Engineer: The target is a bacterial acyl-CoA thioesterase: MVTTTTNLIVRYAETDAQGVVHHANYLVWFEEARSDFLRQQGLAYSDMERDGFYVVVSEVAATYRAPAFYEDRICIETTLAKARSRLLEFTYRIRNSDAKLLVEGRTRHIVVGADKRPVSLPKPVLEKLLAARP

The starting design is an 82-residue minibinder: MKLPIFSRDIRFTHDGETLVAELTVTQLGDDEYELRARWDPPVSIRIRLRFPYPPKDDDPDELEEVLEDIAEKNLRAVLDLR

In silico complex, binder last:
């Protein structure tokens, strides 16, 4: 099982007047972490889209357990939980510098072509993703 | 058995189109809520949150407004993601 770690420091623009991270911002962090995971597998989003296929979010689940604050050091662990020819699922765990679990997440993705119709992942891409699972 | 504490349609504009999502909110514990929303084309979100700063003064309308705002902001974010 491959787990990617993405580290960031909470930016001012990501917080409200009291320094608390906006709830929707965690979804942006999921995307950043997912992109990092794929890049480490040699599968950057920009390359896939240049090749004519798009990985599109169809479901998001998030459990917000505790807030993050401006300038917190954030660690995101991302795992590819499922990979099929037209479906990917990722899970996320977000912790602060005290290793406190702040957020758990899951995203489900379908694969579409430039015409927005469902397509299968190219075989070499699917093979890389299957190898990134345990 | 957990029943929804409220359900309603939320309406918002994205890229010049008006979208309508059906929001259902269930209370899972004293300070824990589950927000479920779905719109067409079928994309869904399920958000479970522990809410450490409940609204003051036992005003149920204030709580609903906060939970609805959280749901709308998450829906908007999903539409902009890859």
């Amino acid at each position: 099982m491959v787990t990617t770690t993405t580290n960031l420091i909470v930016r001012y623009a990501e917080t409200d007047a009291q320094g608390v991270v906006h709830h929707a911002n965690y979804l942006v962090w999921f995307e950043e972490a997912r992109s990092d995971f794929l890049r480490q597998q040699g599968l950057a989003y920009s390359d896939m889209e240049r090749d004519g296929f798009y990985v599109v979010v169809s479901e998001v689940a998030a459990t917000y357990r505790a807030p993050a604050f401006y300038e917190d050091r954030i660690c995101i662990e991302t795992t590819l939980a499922k990979a099929r020819s037209r479906l990917l699922e990722f899970t996320y765990r977000i912790r602060n510098s005290d290793a406190k679990l702040l957020v758990e997440g899951r995203t489900r993705h379908i694969v579409v072509g430039a015409d927005k119709r469902p397509v299968s992942l190219p075989k070499p891409v699917l093979e890389k993703l299957l190898a990134a699972r345990p | 058995m957990k029943l929804p504490i409220f359900s309603r349609d939320i309406r918002f504009t994205h890229d010049g189109e008006t979208l309508v999502a059906e929001l259902t909110v269930t209370q899972l514990g004293d300070d824990e809520y589950e927000l479920r929303a779905r719109w067409d084309p079928p994309v869904s979100i399920r958000i479970r949150l522990r809410f450490p700063y409940p609204p003051k003064d036992d005003d149920p309308d204030e709580l609903e407004e906060v939970l609805e705002d959280i749901a709308e902001k998450n829906l908007r974010a999903v539409l902009d993601l890859r």

Where do they meet?

Analyst: Binder strand 4 pairs through its backbone with target S58 to Y64. Binder helix 1 lies against target H23, A24 and L27, and the tail reaches target E31, R34 and E49. All structures and binding outcomes here are computed predictions rather than measurements. Each candidate mutates the best binder so far, the template.

Engineer: What about V43S+N74K? Strand residue V43 touches target S58, while helix residue N74 meets target A24 and L27 and hydrogen-bonds to Y64.

Analyst: Predicted affinity decreases. No reliable pose emerges, so contacts cannot explain why.

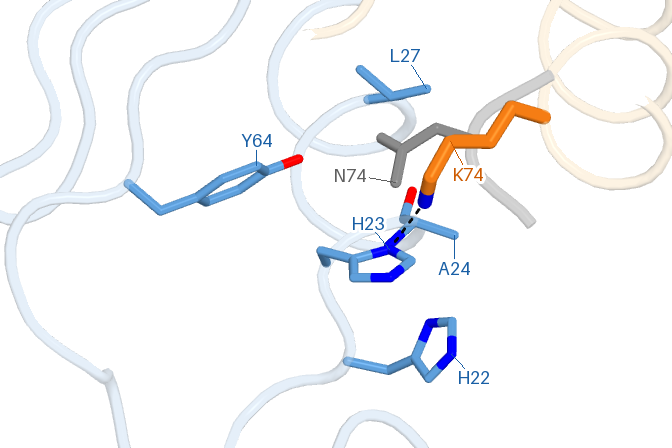
N74K, with the old side chain gray, the new orange, and target H23, A24, L27 and Y64 blue. The close-ups each come from a single predicted structure, whose polar contacts are dashed; the text counts only contacts that most of the models share.

Engineer: And L49K+R82K? Strand residue L49 rests against target Y64. Terminal R82 forms a salt bridge with target E49 and backbone hydrogen bonds to E31 and R34.

Analyst: It is predicted to impair binding severely. The pose is uncertain, but burying a charge beside target Y64 could be costly.

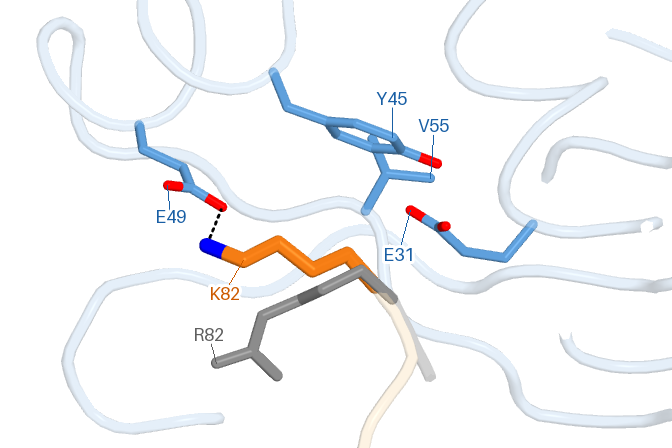
R82K beside target E31, Y45 and E49.

Engineer: What does N74D do, at that helix position facing target A24, L27 and Y64?

Analyst: Predicted affinity is essentially unchanged, so the template stays. Aspartate adds contact with target H23 and hydrogen-bonds to the A24 backbone instead of Y64, perhaps an even trade.

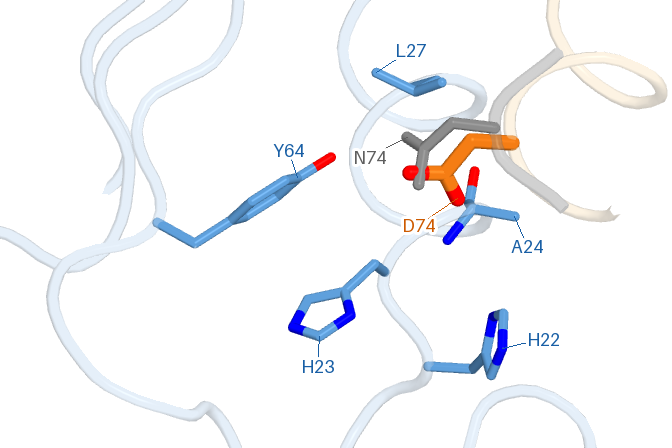
N74D beside target H23, A24, L27 and Y64.

Engineer: How about R46F+K73Y+L81R? R46 pairs with target V60 and A62, helix residue K73 grazes target A24, and tail residue L81 contacts target L27, V28 and E31.

Analyst: The candidate underperforms in silico. Without a dependable pose, the cause stays open.

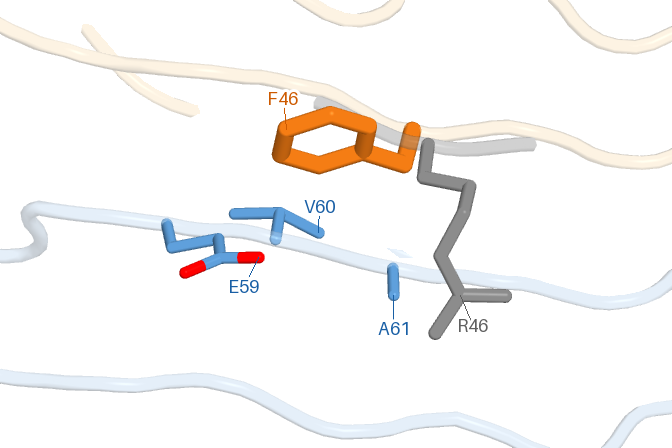
R46F beside target E59, V60 and A61.

Engineer: And I47V+L81V? Strand residue I47 touches target Y64, and L81 lies against target L27, V28 and E31.

Analyst: Predicted affinity decreases. Both side chains shrink, possibly loosening the packing, but the placement is too uncertain to tell.

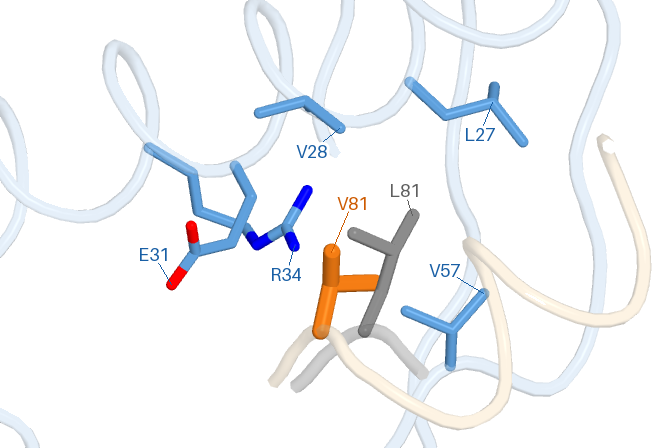
L81V beside target L27, V28 and E31.

Engineer: What of R46H+L49S+R50M? R46 pairs with target V60 and A62, while L49's side chain and R50's backbone meet target Y64.

Analyst: These are predicted to impair binding. No trustworthy pose results, though serine may sacrifice hydrophobic contact with that ring.

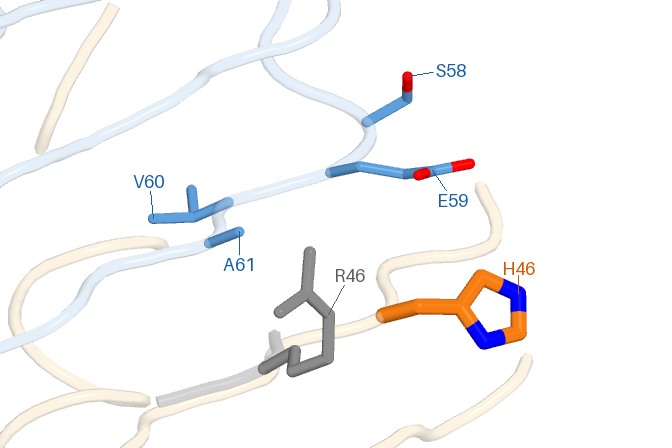
R46H, overlaid on the earlier pose, beside target S58 to A61.

Engineer: And K73Y+V78L in the helix? K73 skims target A24, and V78 sits against target V57 and V60.

Analyst: The pair underperforms in silico. Extra bulk might crowd the helix face, but the pose is unresolved.

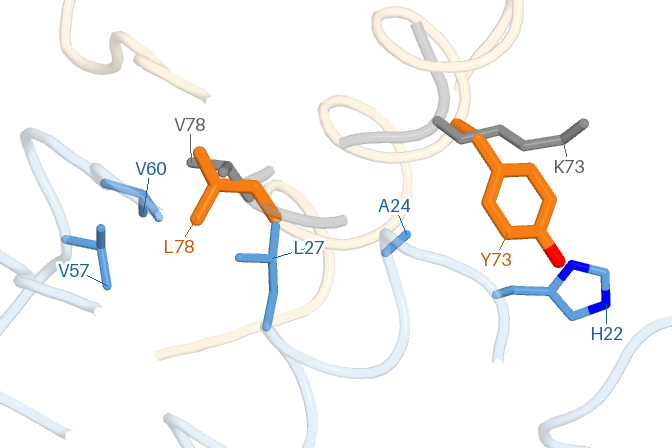
V78L and K73Y beside target A24, L27, V57 and V60.

Engineer: What about I70Y+R82L? Helix residue I70 touches target H23, and R82 bridges to target E49.

Analyst: Predicted affinity decreases, with no reliable pose. Leucine cannot form a salt bridge, which may contribute.

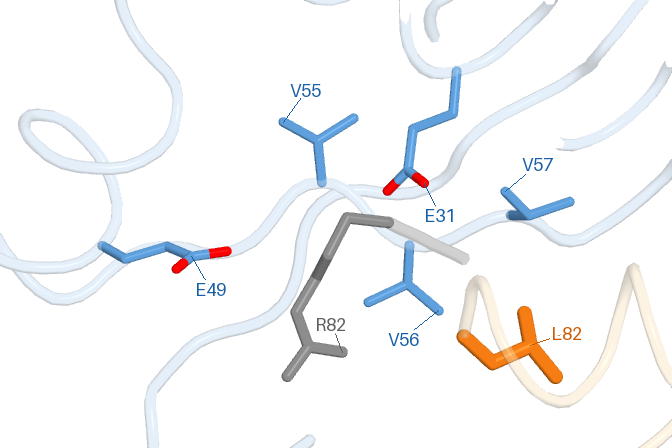
R82L, overlaid on the earlier pose, beside target E31 and E49.

Engineer: And I45L+I70V? Strand residue I45 hardly reaches target V60, and I70 contacts target H23.

Analyst: It performs about equally in silico and is not kept. L45 settles against target V60 and V70 still meets target H23, suggesting these conservative swaps preserve the fit.

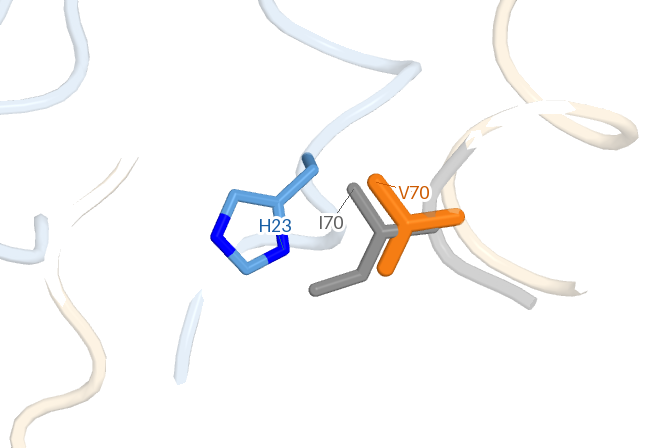
I70V beside target H23.

Engineer: How does V43R+E62T+L81S fare? V43 touches target S58, helix residue E62 has no stable contact, and L81 meets target L27, V28 and E31.

Analyst: It is predicted to improve binding and becomes the template. R43 hydrogen-bonds to the target V57 backbone, T62 stays unengaged, and S81 grazes target E31 and V57. The strand slips by two residues, so binder R46, R48 and R50 gain backbone bonds to target S58, V60 and A62, respectively. This register may fit better, though no single mutation can be credited.

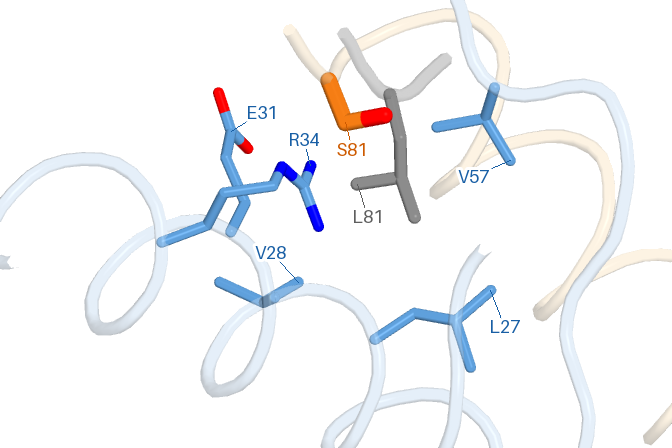
L81S beside target L27, E31 and V57.

Engineer: What about N74H? In this pose, N74 touches target A24 and L27.

Analyst: Predicted affinity increases, and H74 is carried forward. It keeps those contacts, adds target H23 and hydrogen-bonds to Y64. Binder Y53 also bonds to target H23, which binder I70 leaves. The imidazole ring probably suits this spot by offering both a flat packing surface and a polar edge.

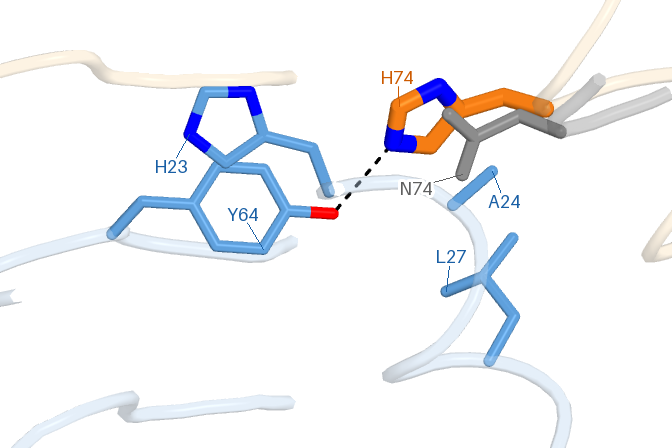
N74H beside target H23, A24, L27 and Y64.

Engineer: And D31G+R48W? Loop residue D31 has no lasting contact. R48 pairs with target V60 and A62 and touches A61.

Analyst: It outperforms the template in silico and replaces it. W48 retains those contacts and adds target E59, while G31 makes none. Binder V78 gains target V60, though binder R43 and Y53 lose their hydrogen bonds. The broad indole plausibly covers the target strand better, but its effect is not isolated.

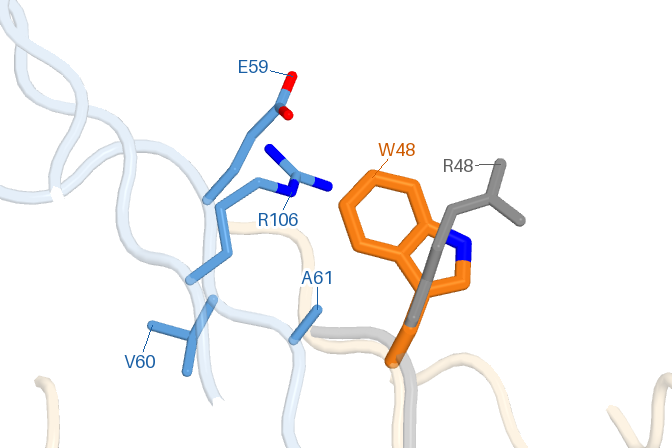
R48W beside target E59, A61 and R106.

Engineer: What of R46I+A77P? R46 now pairs with target S58 and V60, and helix residue A77 touches target L27.

Analyst: Predicted affinity decreases. I46 keeps the pairing, but P77 only brushes the target, and binder I47 loses target V60. Proline, lacking an amide hydrogen, may distort the helix.

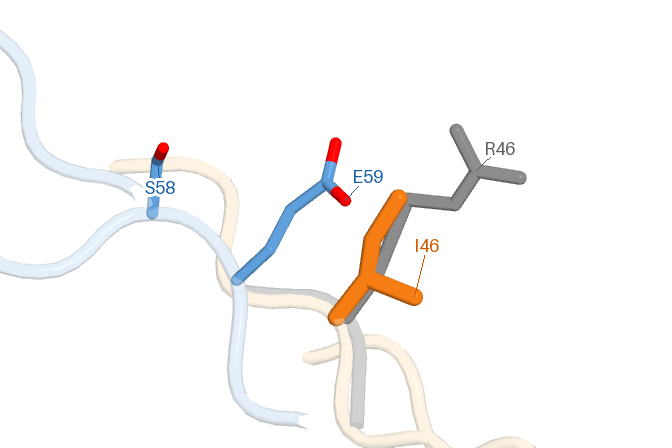
R46I beside target S58 and E59.

Engineer: And F51H+H74Q? Strand residue F51 and helix residue H74 both contact target H23 and Y64, with H74 also reaching target A24 and L27.

Analyst: The pair is predicted to impair binding. H51 barely reaches the target, and Q74 keeps the hydrogen bond to target Y64 but loses packing against it and H23. Ring packing seems to matter beyond that bond.

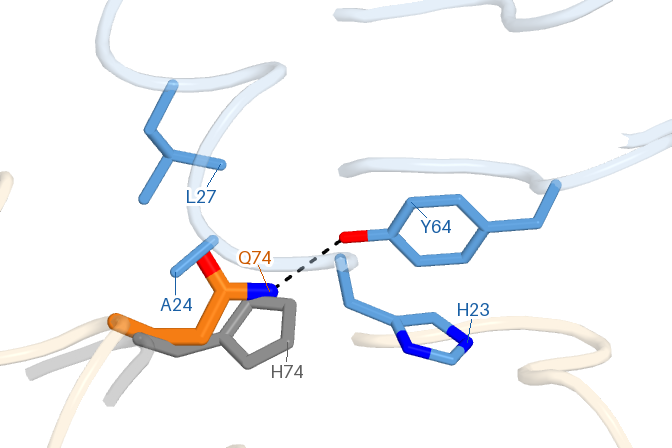
H74Q beside target H23, A24, L27 and Y64.

Engineer: How about R43F+L49Y+R50F? R43 grazes target V56, L49 touches target Y64, and R50 pairs with target A62 and Y64.

Analyst: It underperforms by a wide margin in silico. F43 contacts target V56, S58 and I110, and Y49 hydrogen-bonds to target H23, but F50 loses the backbone pairing. The new contacts apparently cannot offset a disrupted strand.

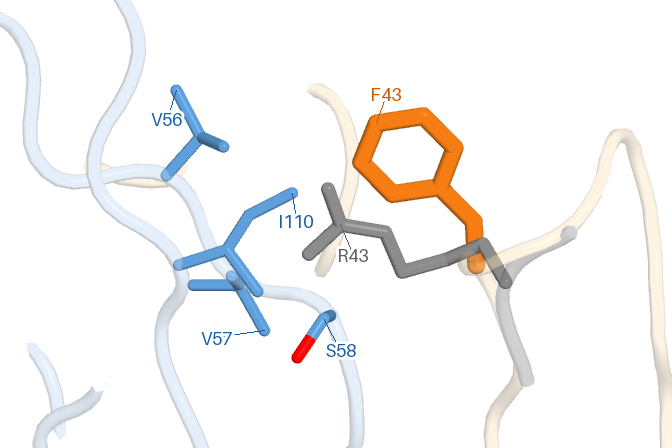
R43F beside target V56, S58 and I110, with the old binder overlaid on the new pose.

Engineer: And I47L+F51L? I47 rests on target V60, and F51 on target H23 and Y64.

Analyst: Predicted affinity decreases. L47 moves to target Y64, L51 disengages, and the strand slides back toward its starting register. The replaced side chains may help hold the shifted alignment.

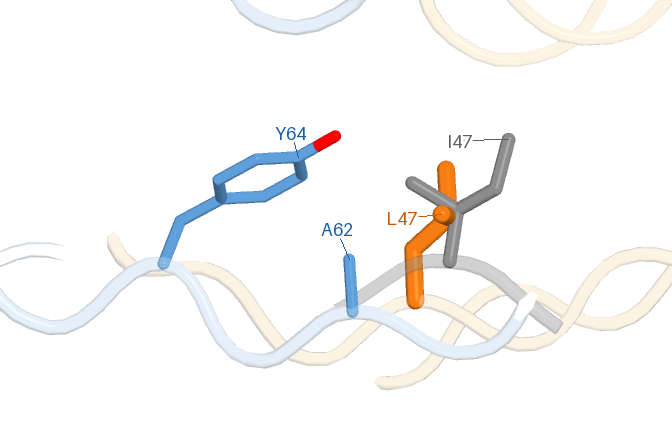
I47L beside target A62 and Y64, with the old binder overlaid on the new pose.

Engineer: What about S44L+P52M? Strand residue S44 skims target S58, and P52, in the following loop, touches target Y64.

Analyst: It is predicted to improve binding, and both mutations join the template. L44 remains peripheral, while M52 lies along target T63 to R65 and forms a backbone bond with Y64. Binder Y53 gains target H23 and Y64. Replacing proline frees a backbone NH, which probably extends the pairing, though L44 could contribute.

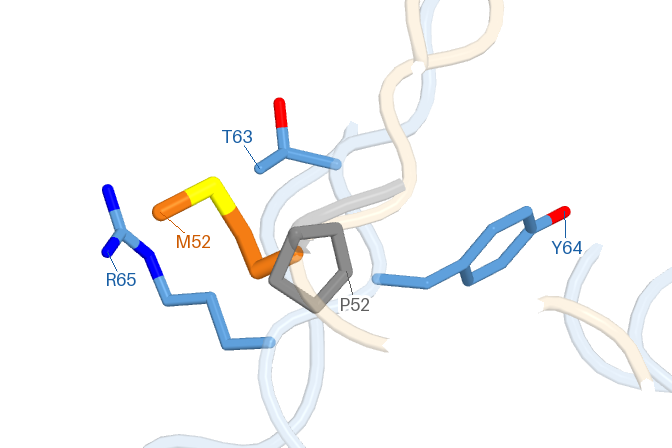
P52M beside target T63, Y64 and R65.

Engineer: And E32S+P42L+L49V? E32 in strand 3 and P42 in a loop lack stable contacts, while L49 meets target Y64.

Analyst: The candidate underperforms in silico. V49 still touches target Y64 and the others stay unengaged, so contacts do not explain the drop.

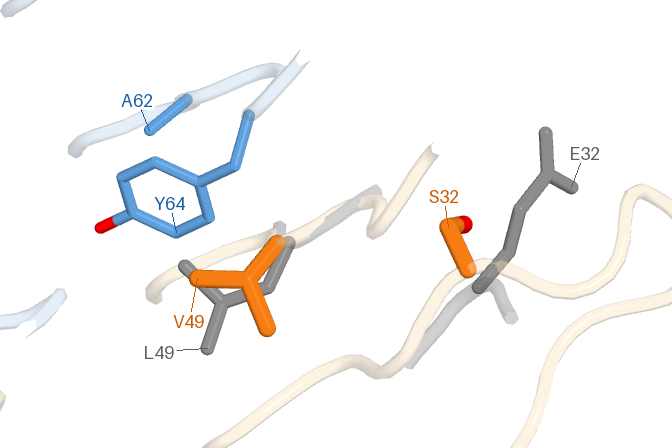
L49V and E32S, with target A62 and Y64.

Engineer: Which design is best overall?

Analyst: The template carrying D31G+V43R+S44L+R48W+P52M+E62T+N74H+L81S, which far outperforms the start in silico and has a confidently predicted interface: MKLPIFSRDIRFTHDGETLVAELTVTQLGDGEYELRARWDPPRLIRIWLRFMYPPKDDDPDTLEEVLEDIAEKHLRAVLDSR

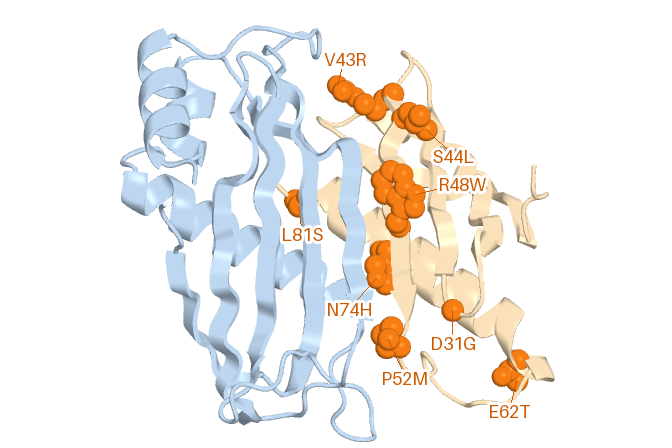
The final complex, with the target pale blue, the binder pale orange and mutated side chains as orange spheres.

Engineer: What does this target want from a binder?

Analyst: The predictions favor a strand whose positions 46, 48, 50 and 52 pair with target S58 to Y64, with a broad aromatic at 48 and a residue with a free backbone NH, such as methionine, at 52. Hydrophobic binder I47 and L49 cover target V60 and Y64, and rings at binder 51, 53 and 74 surround target H23 and Y64. Only H74's gain is shown in isolation.

They also favor compact binder A77 and V78 against target L27 and V57, and salt bridges from binder R82 to target E49 and binder D15 to target K116. Judging from combined mutations, they disfavor helix proline at 77, polar replacements at 49, losing the phenyl ring at 51 or arginine at 82, and added bulk that costs backbone pairing.